# Designing a minibinder for a STAS/SEC14 domain-containing protein

The target is a bacterial STAS/SEC14 domain-containing protein.

Target sequence: MLVYTTKNGQVEWLEAEKIVVKTFSGFIYGEEMKTAFNEGLEALKKNNGCKWLSDNRGLKPYRQEDVKWINDTWFPQALKAGWKYWAVLEPETILGQVSMRNFLDFYQQLGITLRVFHSMEDGLAWLNSVQ

Starting binder: SRVVRRALRRLRTERQRRLLLRLYEEVEDIVREEPDAKDDVVGSPRGPRIGDPDLRAALRVLREVVAEAFPRLGLVFADRR

Here is the predicted structure of the unmutated complex.
Amino acid sequence: MLVYTTKNGQVEWLEAEKIVVKTFSGFIYGEEMKTAFNEGLEALKKNNGCKWLSDNRGLKPYRQEDVKWINDTWFPQALKAGWKYWAVLEPETILGQVSMRNFLDFYQQLGITLRVFHSMEDGLAWLNSVQ
Amino acid sequence: SRVVRRALRRLRTERQRRLLLRLYEEVEDIVREEPDAKDDVVGSPRGPRIGDPDLRAALRVLREVVAEAFPRLGLVFADRR
Repeated sequence: MLVYTTKNGQVEWLEAEKIVVKTFSGFIYGEEMKTAFNEGLEALKKNNGCKWLSDNRGLKPYRQEDVKWINDTWFPQALKAGWKYWAVLEPETILGQVSMRNFLDFYQQLGITLRVFHSMEDGLAWLNSVQ
Repeated sequence: SRVVRRALRRLRTERQRRLLLRLYEEVEDIVREEPDAKDDVVGSPRGPRIGDPDLRAALRVLREVVAEAFPRLGLVFADRR
């Protein structure tokens, strides 16, 4: 079920699999980015889900202030809501990969179970295998 | 181009130079694609886990090039502590 669509983002709830799928592309920031994150979290909460896939293959780096918002505001709310498993599809650009590696290393230390993949199929297969 | 050419001379290996050129191209794509979003572009809120020394060297030089060529674009890597 499509939850949210914008120029550089899409959020989908996979009803059968109980997974939020968030797809970012290009340079997404500010209100566009925050709304996508929040709509995905609301879908997760409404459905008592715990599994999230971020498709970042087309994602360019975040702005510094947006990373701060994700870390200080969104992530604590997601953990409190019962989020447990995070599959991430790695960005194609070097700057995106560098941004994501530091971002993911930080979160792995906070109790989320996190894995990186290069295809949607592999990411979904892993999320379907955990519980 | 003078900024980039000067920066290339500061790198020691061909791999470092290729990385710098590719990284600079990625910055140019960001600036071209989102001309209104040029205030900050963020690498990470924490120190990096960049184990590749060639990439680390190229990113350090890129930071200086971007500061000169695109002074309003923030490019953050914690390339050391």

All structures and binding outcomes here are computed predictions, not measurements.

(1) Suppose Gly43Leu/Arg80Pro is introduced into the starting binder, our first parent. What happens to its binding? Prediction: It likely improves. On the binder's first strand, Gly43 grazes target Ser99, whereas leucine lightly contacts target Tyr62 and Leu95. Loop position 80 has no steady partner before or after, and some contacts elsewhere disappear, so the contacts do not explain the gain. This variant becomes the parent.

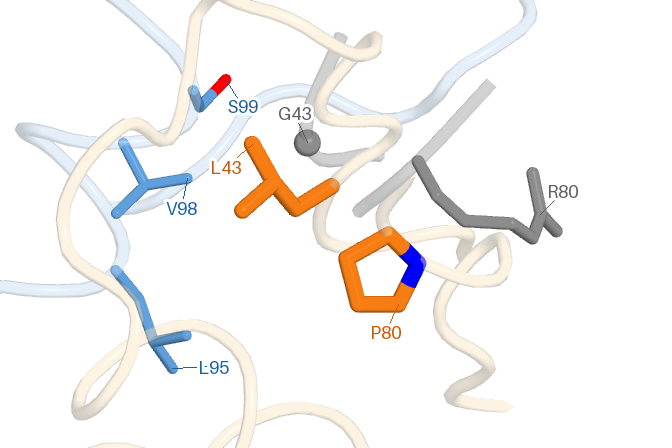
Gly43Leu/Arg80Pro with target Leu95, Val98 and Ser99, showing old side chains in gray, new ones in orange and target residues in blue. Each close-up shows one of several predicted models, with close polar atoms joined by dashes; the text counts only contacts that most of the models share.

(2) Any binding penalty from Leu23Phe/Glu26Asp/Glu33Asp/Val42Ala? Prediction: Yes, a large one. In the parent's second helix, Leu23 and Glu26 rest against target Ile94 and Leu95, Glu26 hydrogen-bonds to their backbone, and Glu33 forms a salt bridge with target Lys60. Shorter aspartates may fall short of these partners, but the variant cannot be placed reliably enough to tell.

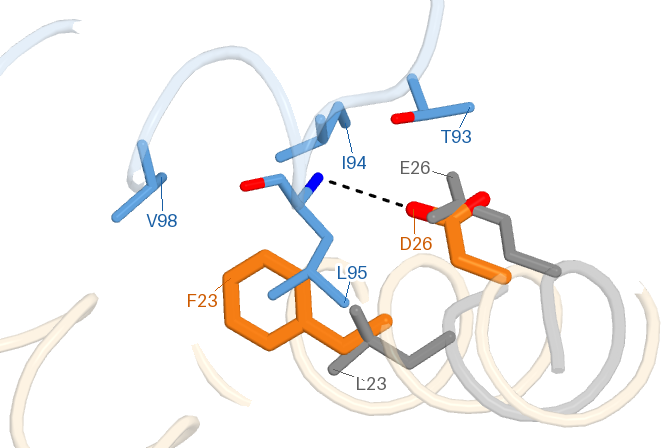
Glu26Asp/Leu23Phe with target Thr93, Ile94, Leu95 and Val98.

(3) Is the Val27Gln/Leu55Tyr variant an improvement over the parent? Prediction: No, it is a long step backward. The parent's Val27 brushes target Leu95, and its Leu55, in the third helix, leans on target Ile94. The variant's placement is uncertain, though larger, more polar side chains plausibly suit this greasy patch poorly.

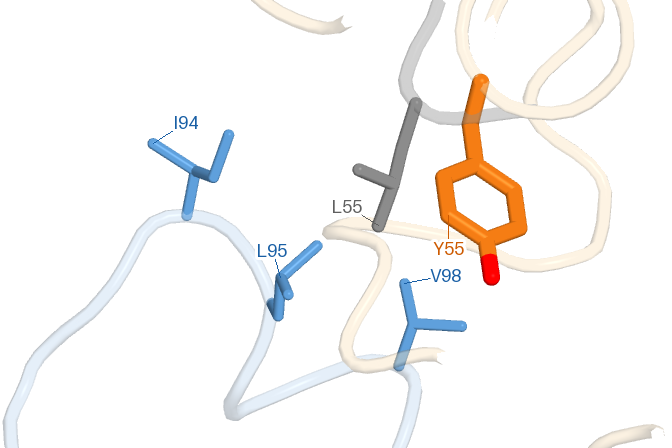
Leu55Tyr with target Ile94, Leu95 and Val98.

(4) Suppose the binder takes on Val42Asn/Leu62Ser. What happens to binding? Prediction: It probably weakens sharply. Strand residue 42 trades a faint contact with target Tyr62 for a firmer one with target Gln64. In the binder's third helix, position 62 loses its light touch on target Leu95, and Leu55 leaves target Ile94. Replacing hydrophobic side chains with polar ones may undermine the binder's own packing.

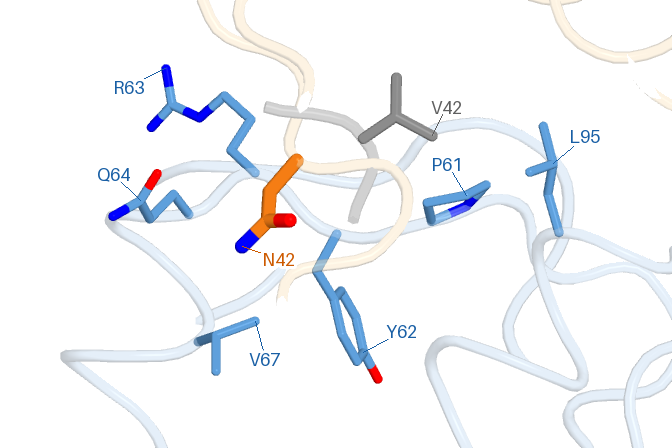
Val42Asn with target Pro61, Tyr62, Arg63 and Gln64.

(5) Any binding penalty from Leu23Arg/Glu33Gln? Prediction: Yes, a heavy one. No dependable complex emerges. Arginine puts a charge where the parent's Leu23 meets target Ile94 and Leu95, while glutamine removes the charge that pairs with target Lys60. Either could hurt.

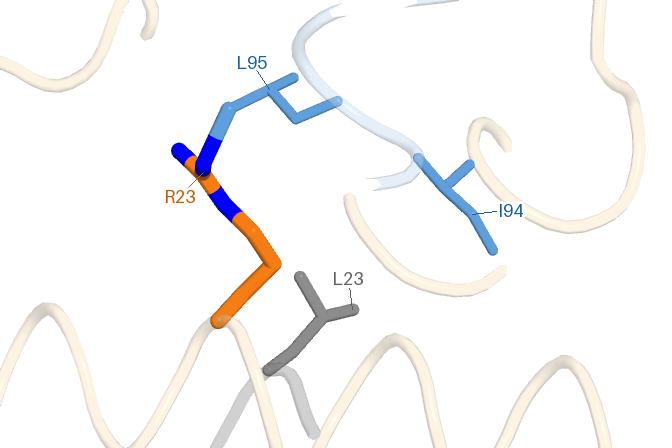
Leu23Arg with target Ile94 and Leu95.

(6) Does Val27Ile/Glu33Asn improve on the parent? Prediction: No, it is a step backward. Binder Ile27 meets target Leu95 more fully than valine does, but Asn33 gives up the salt bridge to target Lys60. Binder Asp29 takes over that bridge, while binder Ile50 leaves target Val98. The gains apparently fail to cover the losses.

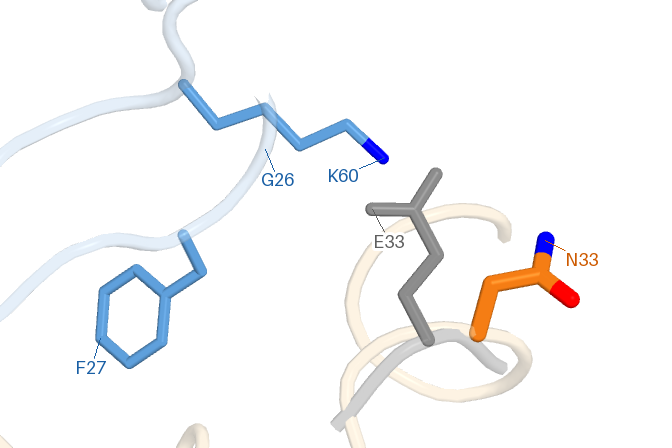
Glu33Asn with target Gly26, Phe27 and Lys60.

(7) Suppose Val27Gln/Leu62Gly is introduced. How does binding respond? Prediction: It probably weakens greatly. Binder residue 27 still skims target Leu95, but residue 62 no longer does, and binder Ile50 parts from target Val98. A new backbone hydrogen bond between binder Asp40 and target Gln64 does not rescue the variant. Glycine may destabilize the third helix.

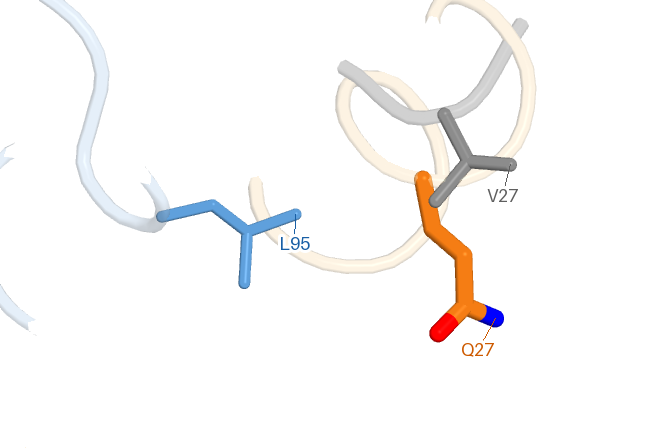
Val27Gln with target Leu95.

(8) Any binding penalty from Val41Leu/Gly47Ala? Prediction: None, and no bonus either. On the binder's strand, Val41 only grazes target Arg63, whereas leucine settles against target Phe27 and Arg63. Binder Ala47 just reaches target Asn102, and binder Asp39 gains a salt bridge to target Arg63. The added contacts bring no evident benefit, and the parent stays.

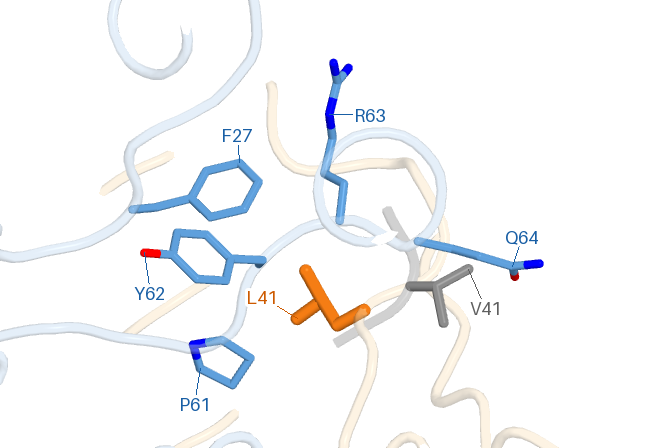
Val41Leu with target Phe27, Pro61, Tyr62 and Arg63.

(9) Is the Leu19Gly/Arg49Lys variant an improvement? Prediction: No, it is a major setback. The binder loses Leu19's slight contact with target Ile94, and its loop residue 49 moves from brushing target Asn102 and Asp105 to brushing target Arg101 and Asn102. Such small differences explain little; glycine may instead loosen the second helix.

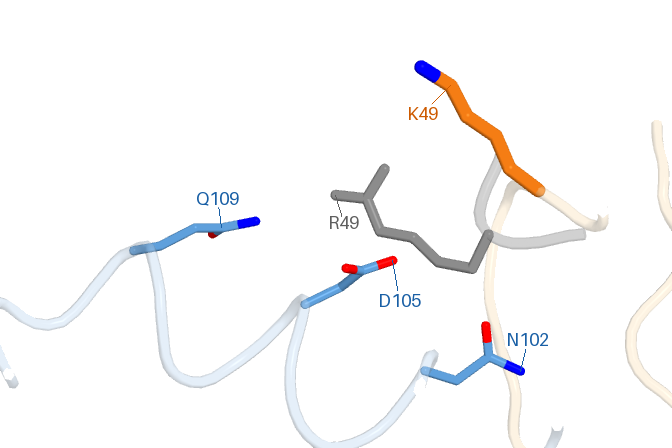
Arg49Lys with target Asn102, Asp105 and Gln109.

(10) Suppose the binder carries Leu23Asp/Ile50Lys. What happens to binding? Prediction: It likely becomes far weaker. The parent's Leu23 covers target Ile94 and Leu95, and its loop residue Ile50 lies against target Val98. The variant has no trustworthy modelled position, but burying charges against these nonpolar residues is probably costly.

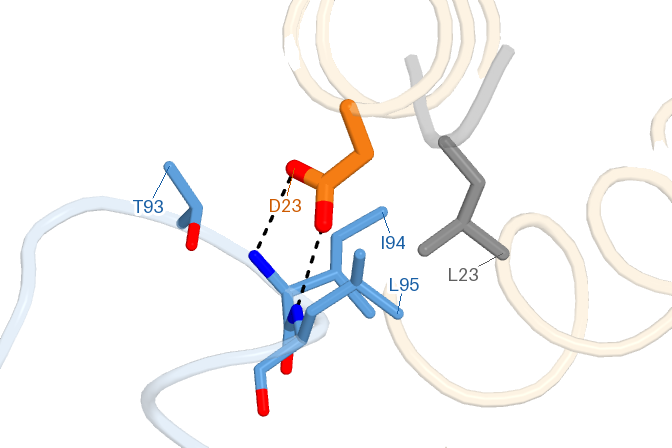
Leu23Asp with target Thr93, Ile94 and Leu95.

(11) Any binding penalty from Arg22Leu/Glu26Ile/Val41Lys/Leu62Ile? Prediction: Yes, a severe one. The parent's Arg22 and Glu26 both press on target Ile94, and an isoleucine side chain cannot reproduce Glu26's hydrogen bonds to the target backbone. That loss is a plausible cause, although simultaneous changes and an unreliable complex prevent singling it out.

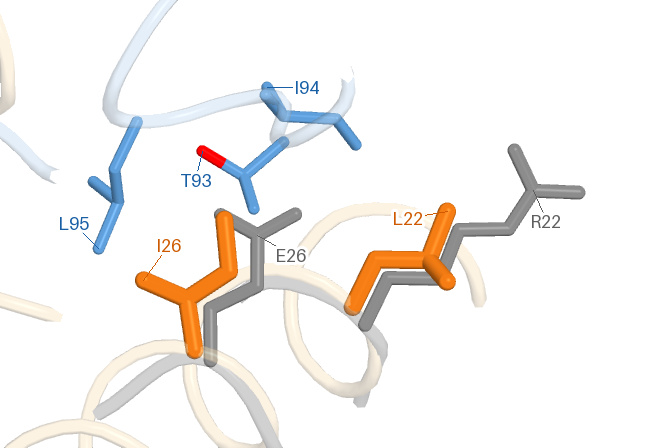
Glu26Ile/Arg22Leu laid onto the parent's pose, with target Thr93, Ile94 and Leu95.

(12) Does Glu33Phe/Arg49Leu/Leu55Phe/Phe77Ile improve on the parent? Prediction: No, it falls far behind. Phenylalanine at binder position 33 cannot keep the salt bridge to target Lys60. The changes at 55 and 77 also reshape the side chains that meet target Ile94 and Leu95, respectively, perhaps spoiling the fit. The new contacts are too uncertain to interpret.

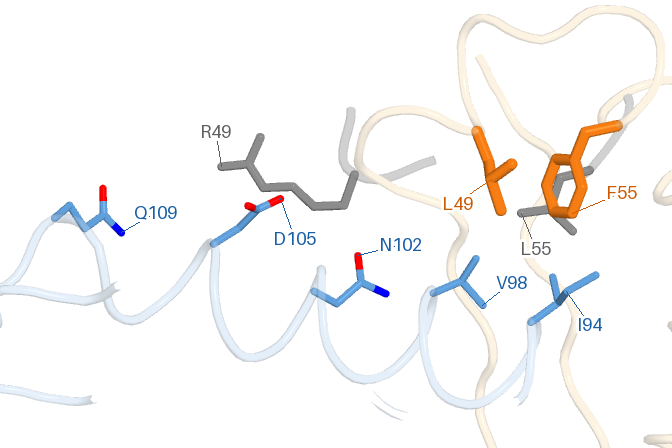
Leu55Phe/Arg49Leu with target Ile94, Val98, Asn102 and Asp105.

(13) Suppose Ser44Asp/Arg46Glu is introduced. What becomes of binding? Prediction: It probably weakens. In the parent's loop, Ser44 hydrogen-bonds to target Gln64, and the backbone of Arg46 to target Asn102. Both bonds vanish as the binder shifts, leaving Asp44 skimming target Val98 and Asn102 and Glu46 without a steady partner. Added negative charge may suit this loop poorly.

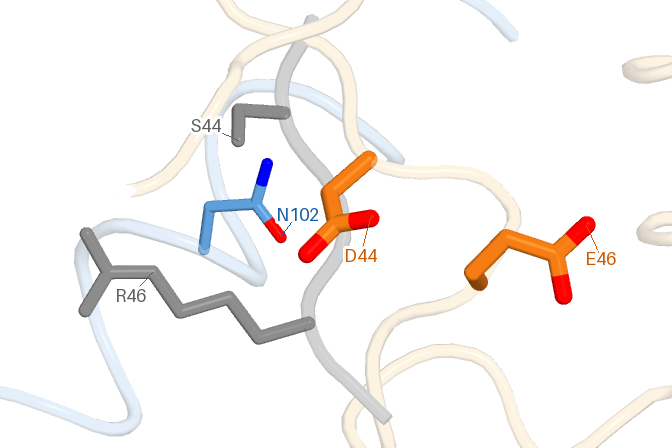
Ser44Asp/Arg46Glu with target Asn102, the parent laid onto the variant's pose.

(14) Any binding penalty from Leu23Ile/Ala37Ile/Asp39Ala/Arg46Ala? Prediction: None; it is a bonus. Previously unengaged, binder positions 37 and 39 now meet target Phe27 and Arg63, respectively. Ile23 keeps leucine's partners, while Ala46 lets go of target Asn102. The binder shifts, its Asp40 pairing backbone to backbone with target Gln64 and its Val41 reaching target Pro61 and Tyr62. Better strand seating and nonpolar cover for the target's Phe27 may explain the gain. This variant becomes the parent.

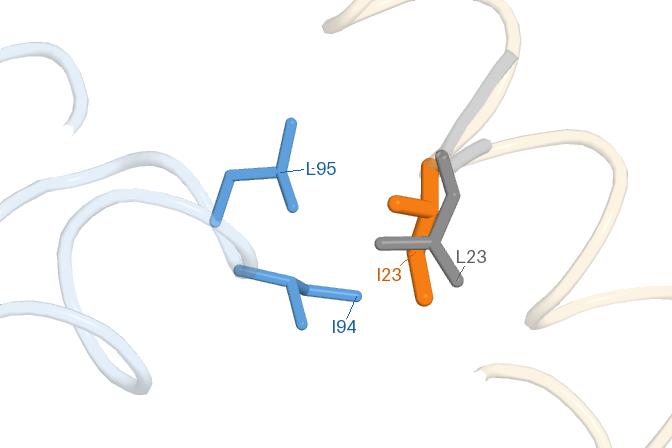
Leu23Ile with target Ile94 and Leu95.

(15) Is the Val27Leu/Glu33Leu variant an improvement over this parent? Prediction: No, it loses ground. Light contacts become firmer, binder Leu27 against target Leu95 and binder Leu33 against target Lys60, although binder Val41 loses target Tyr62. Closer packing may be a poor substitute for an acidic side chain near the target's lysine.

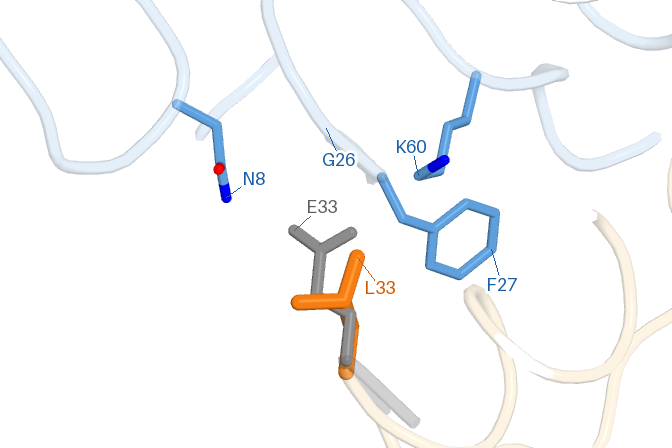
Glu33Leu with target Asn8, Gly26, Phe27 and Lys60.

(16) Suppose Ile23Leu/Ala78Val is introduced. What happens to binding? Prediction: It likely improves. The binder's restored Leu23 still meets target Ile94 and Leu95, and Val78, on its second strand, meets target Asn102 as alanine does. Elsewhere, binder Glu33 nestles against target Gly26 and Phe27 and hydrogen-bonds to the latter's backbone, so the benefit may be indirect. Both changes pass into the new parent.

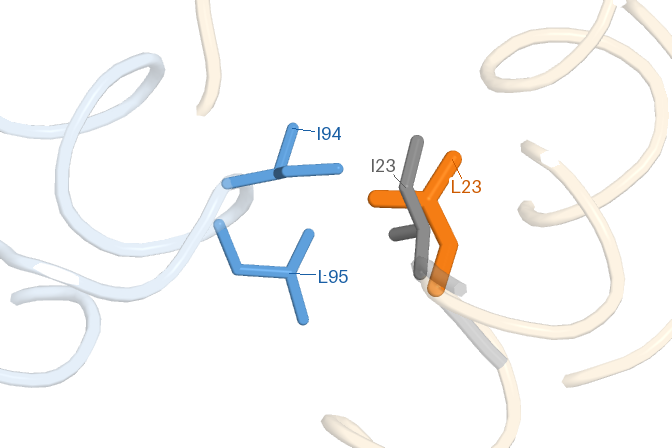
Ile23Leu with target Ile94 and Leu95.

(17) Any binding penalty from Leu43Gly/Pro80Arg? Prediction: Essentially none, and no bonus either. The parent's Leu43 sits against target Pro61, Leu95, Val98 and Ser99, whereas glycine makes only glancing contacts. Binder residue 80 loses its faint touch on target Asn102 and Asp105. New contacts, including binder Ile30 with target Phe27 and binder Val42 with target Val98, may compensate. The first variant's changes thus seem to matter less in this background, but the parent keeps them.

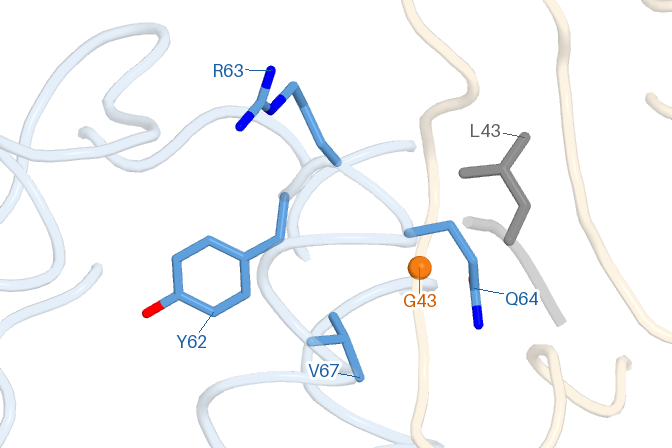
Leu43Gly with target Tyr62, Arg63, Gln64 and Val67, the parent laid onto the variant's pose.

(18) Does Ile37Leu/Ser44Thr improve on the parent? Prediction: No, it is a step backward. Binder residue 37 stays on target Phe27, while residue 44 moves from target Asn102 to target Val98. Binder Ile30 leaves target Lys60, and binder Glu33 loses both target Gly26 and its hydrogen bond to target Phe27. Even conservative loop changes can apparently disturb contacts elsewhere.

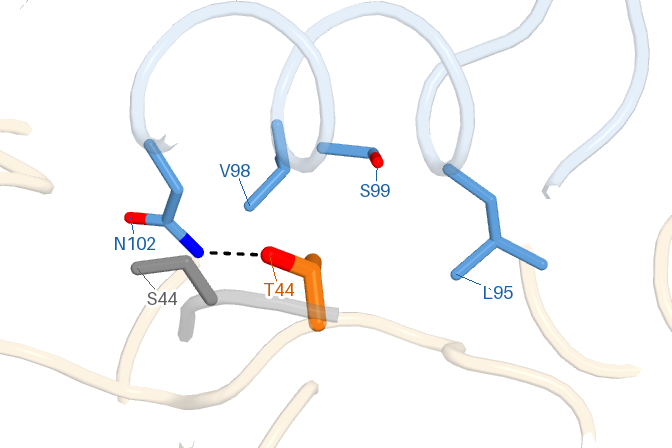
Ser44Thr with target Leu95, Val98, Ser99 and Asn102.

The best design is variant 16, predicted to bind far better than the start, with a confidently modelled interface. It carries Ala37Ile/Asp39Ala/Gly43Leu/Arg46Ala/Ala78Val/Arg80Pro.

Final binder: SRVVRRALRRLRTERQRRLLLRLYEEVEDIVREEPDIKADVVLSPAGPRIGDPDLRAALRVLREVVAEAFPRLGLVFVDPR

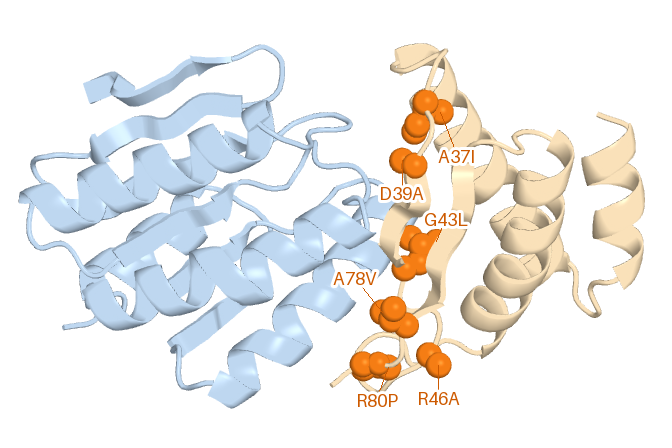
The final complex, with the target pale blue, the binder pale orange and side chains that differ from the start as orange spheres.

The predictions favor aliphatic cover for the target's Ile94, Leu95 and Val98, supplied by binder leucines 23, 55 and 59, with binder Arg22 alongside. They also favor two binder glutamates: Glu26 to hydrogen-bond to the backbone of that patch, and Glu33 to reach target Lys60 and the backbone of target Phe27.

Along target residues 61 to 64, the favored binder lays a largely nonpolar strand, with backbone hydrogen bonds from its Asp40 and Val42, while its nearby Ile37 covers target Phe27. Small side chains at binder positions 44 and 78 meet target Asn102, and binder Arg49 pairs with target Asp105. Binder positions 41 and 43 appear to tolerate some variation in size.

Because the changes come in groups, single-position lessons remain inferences. Still, the predictions disfavor charges at binder positions 23 and 50, aromatic rings at 23 and 55, glycine at helical positions 19 and 62, paired acids at 44 and 46, and replacement of Glu26 or Glu33.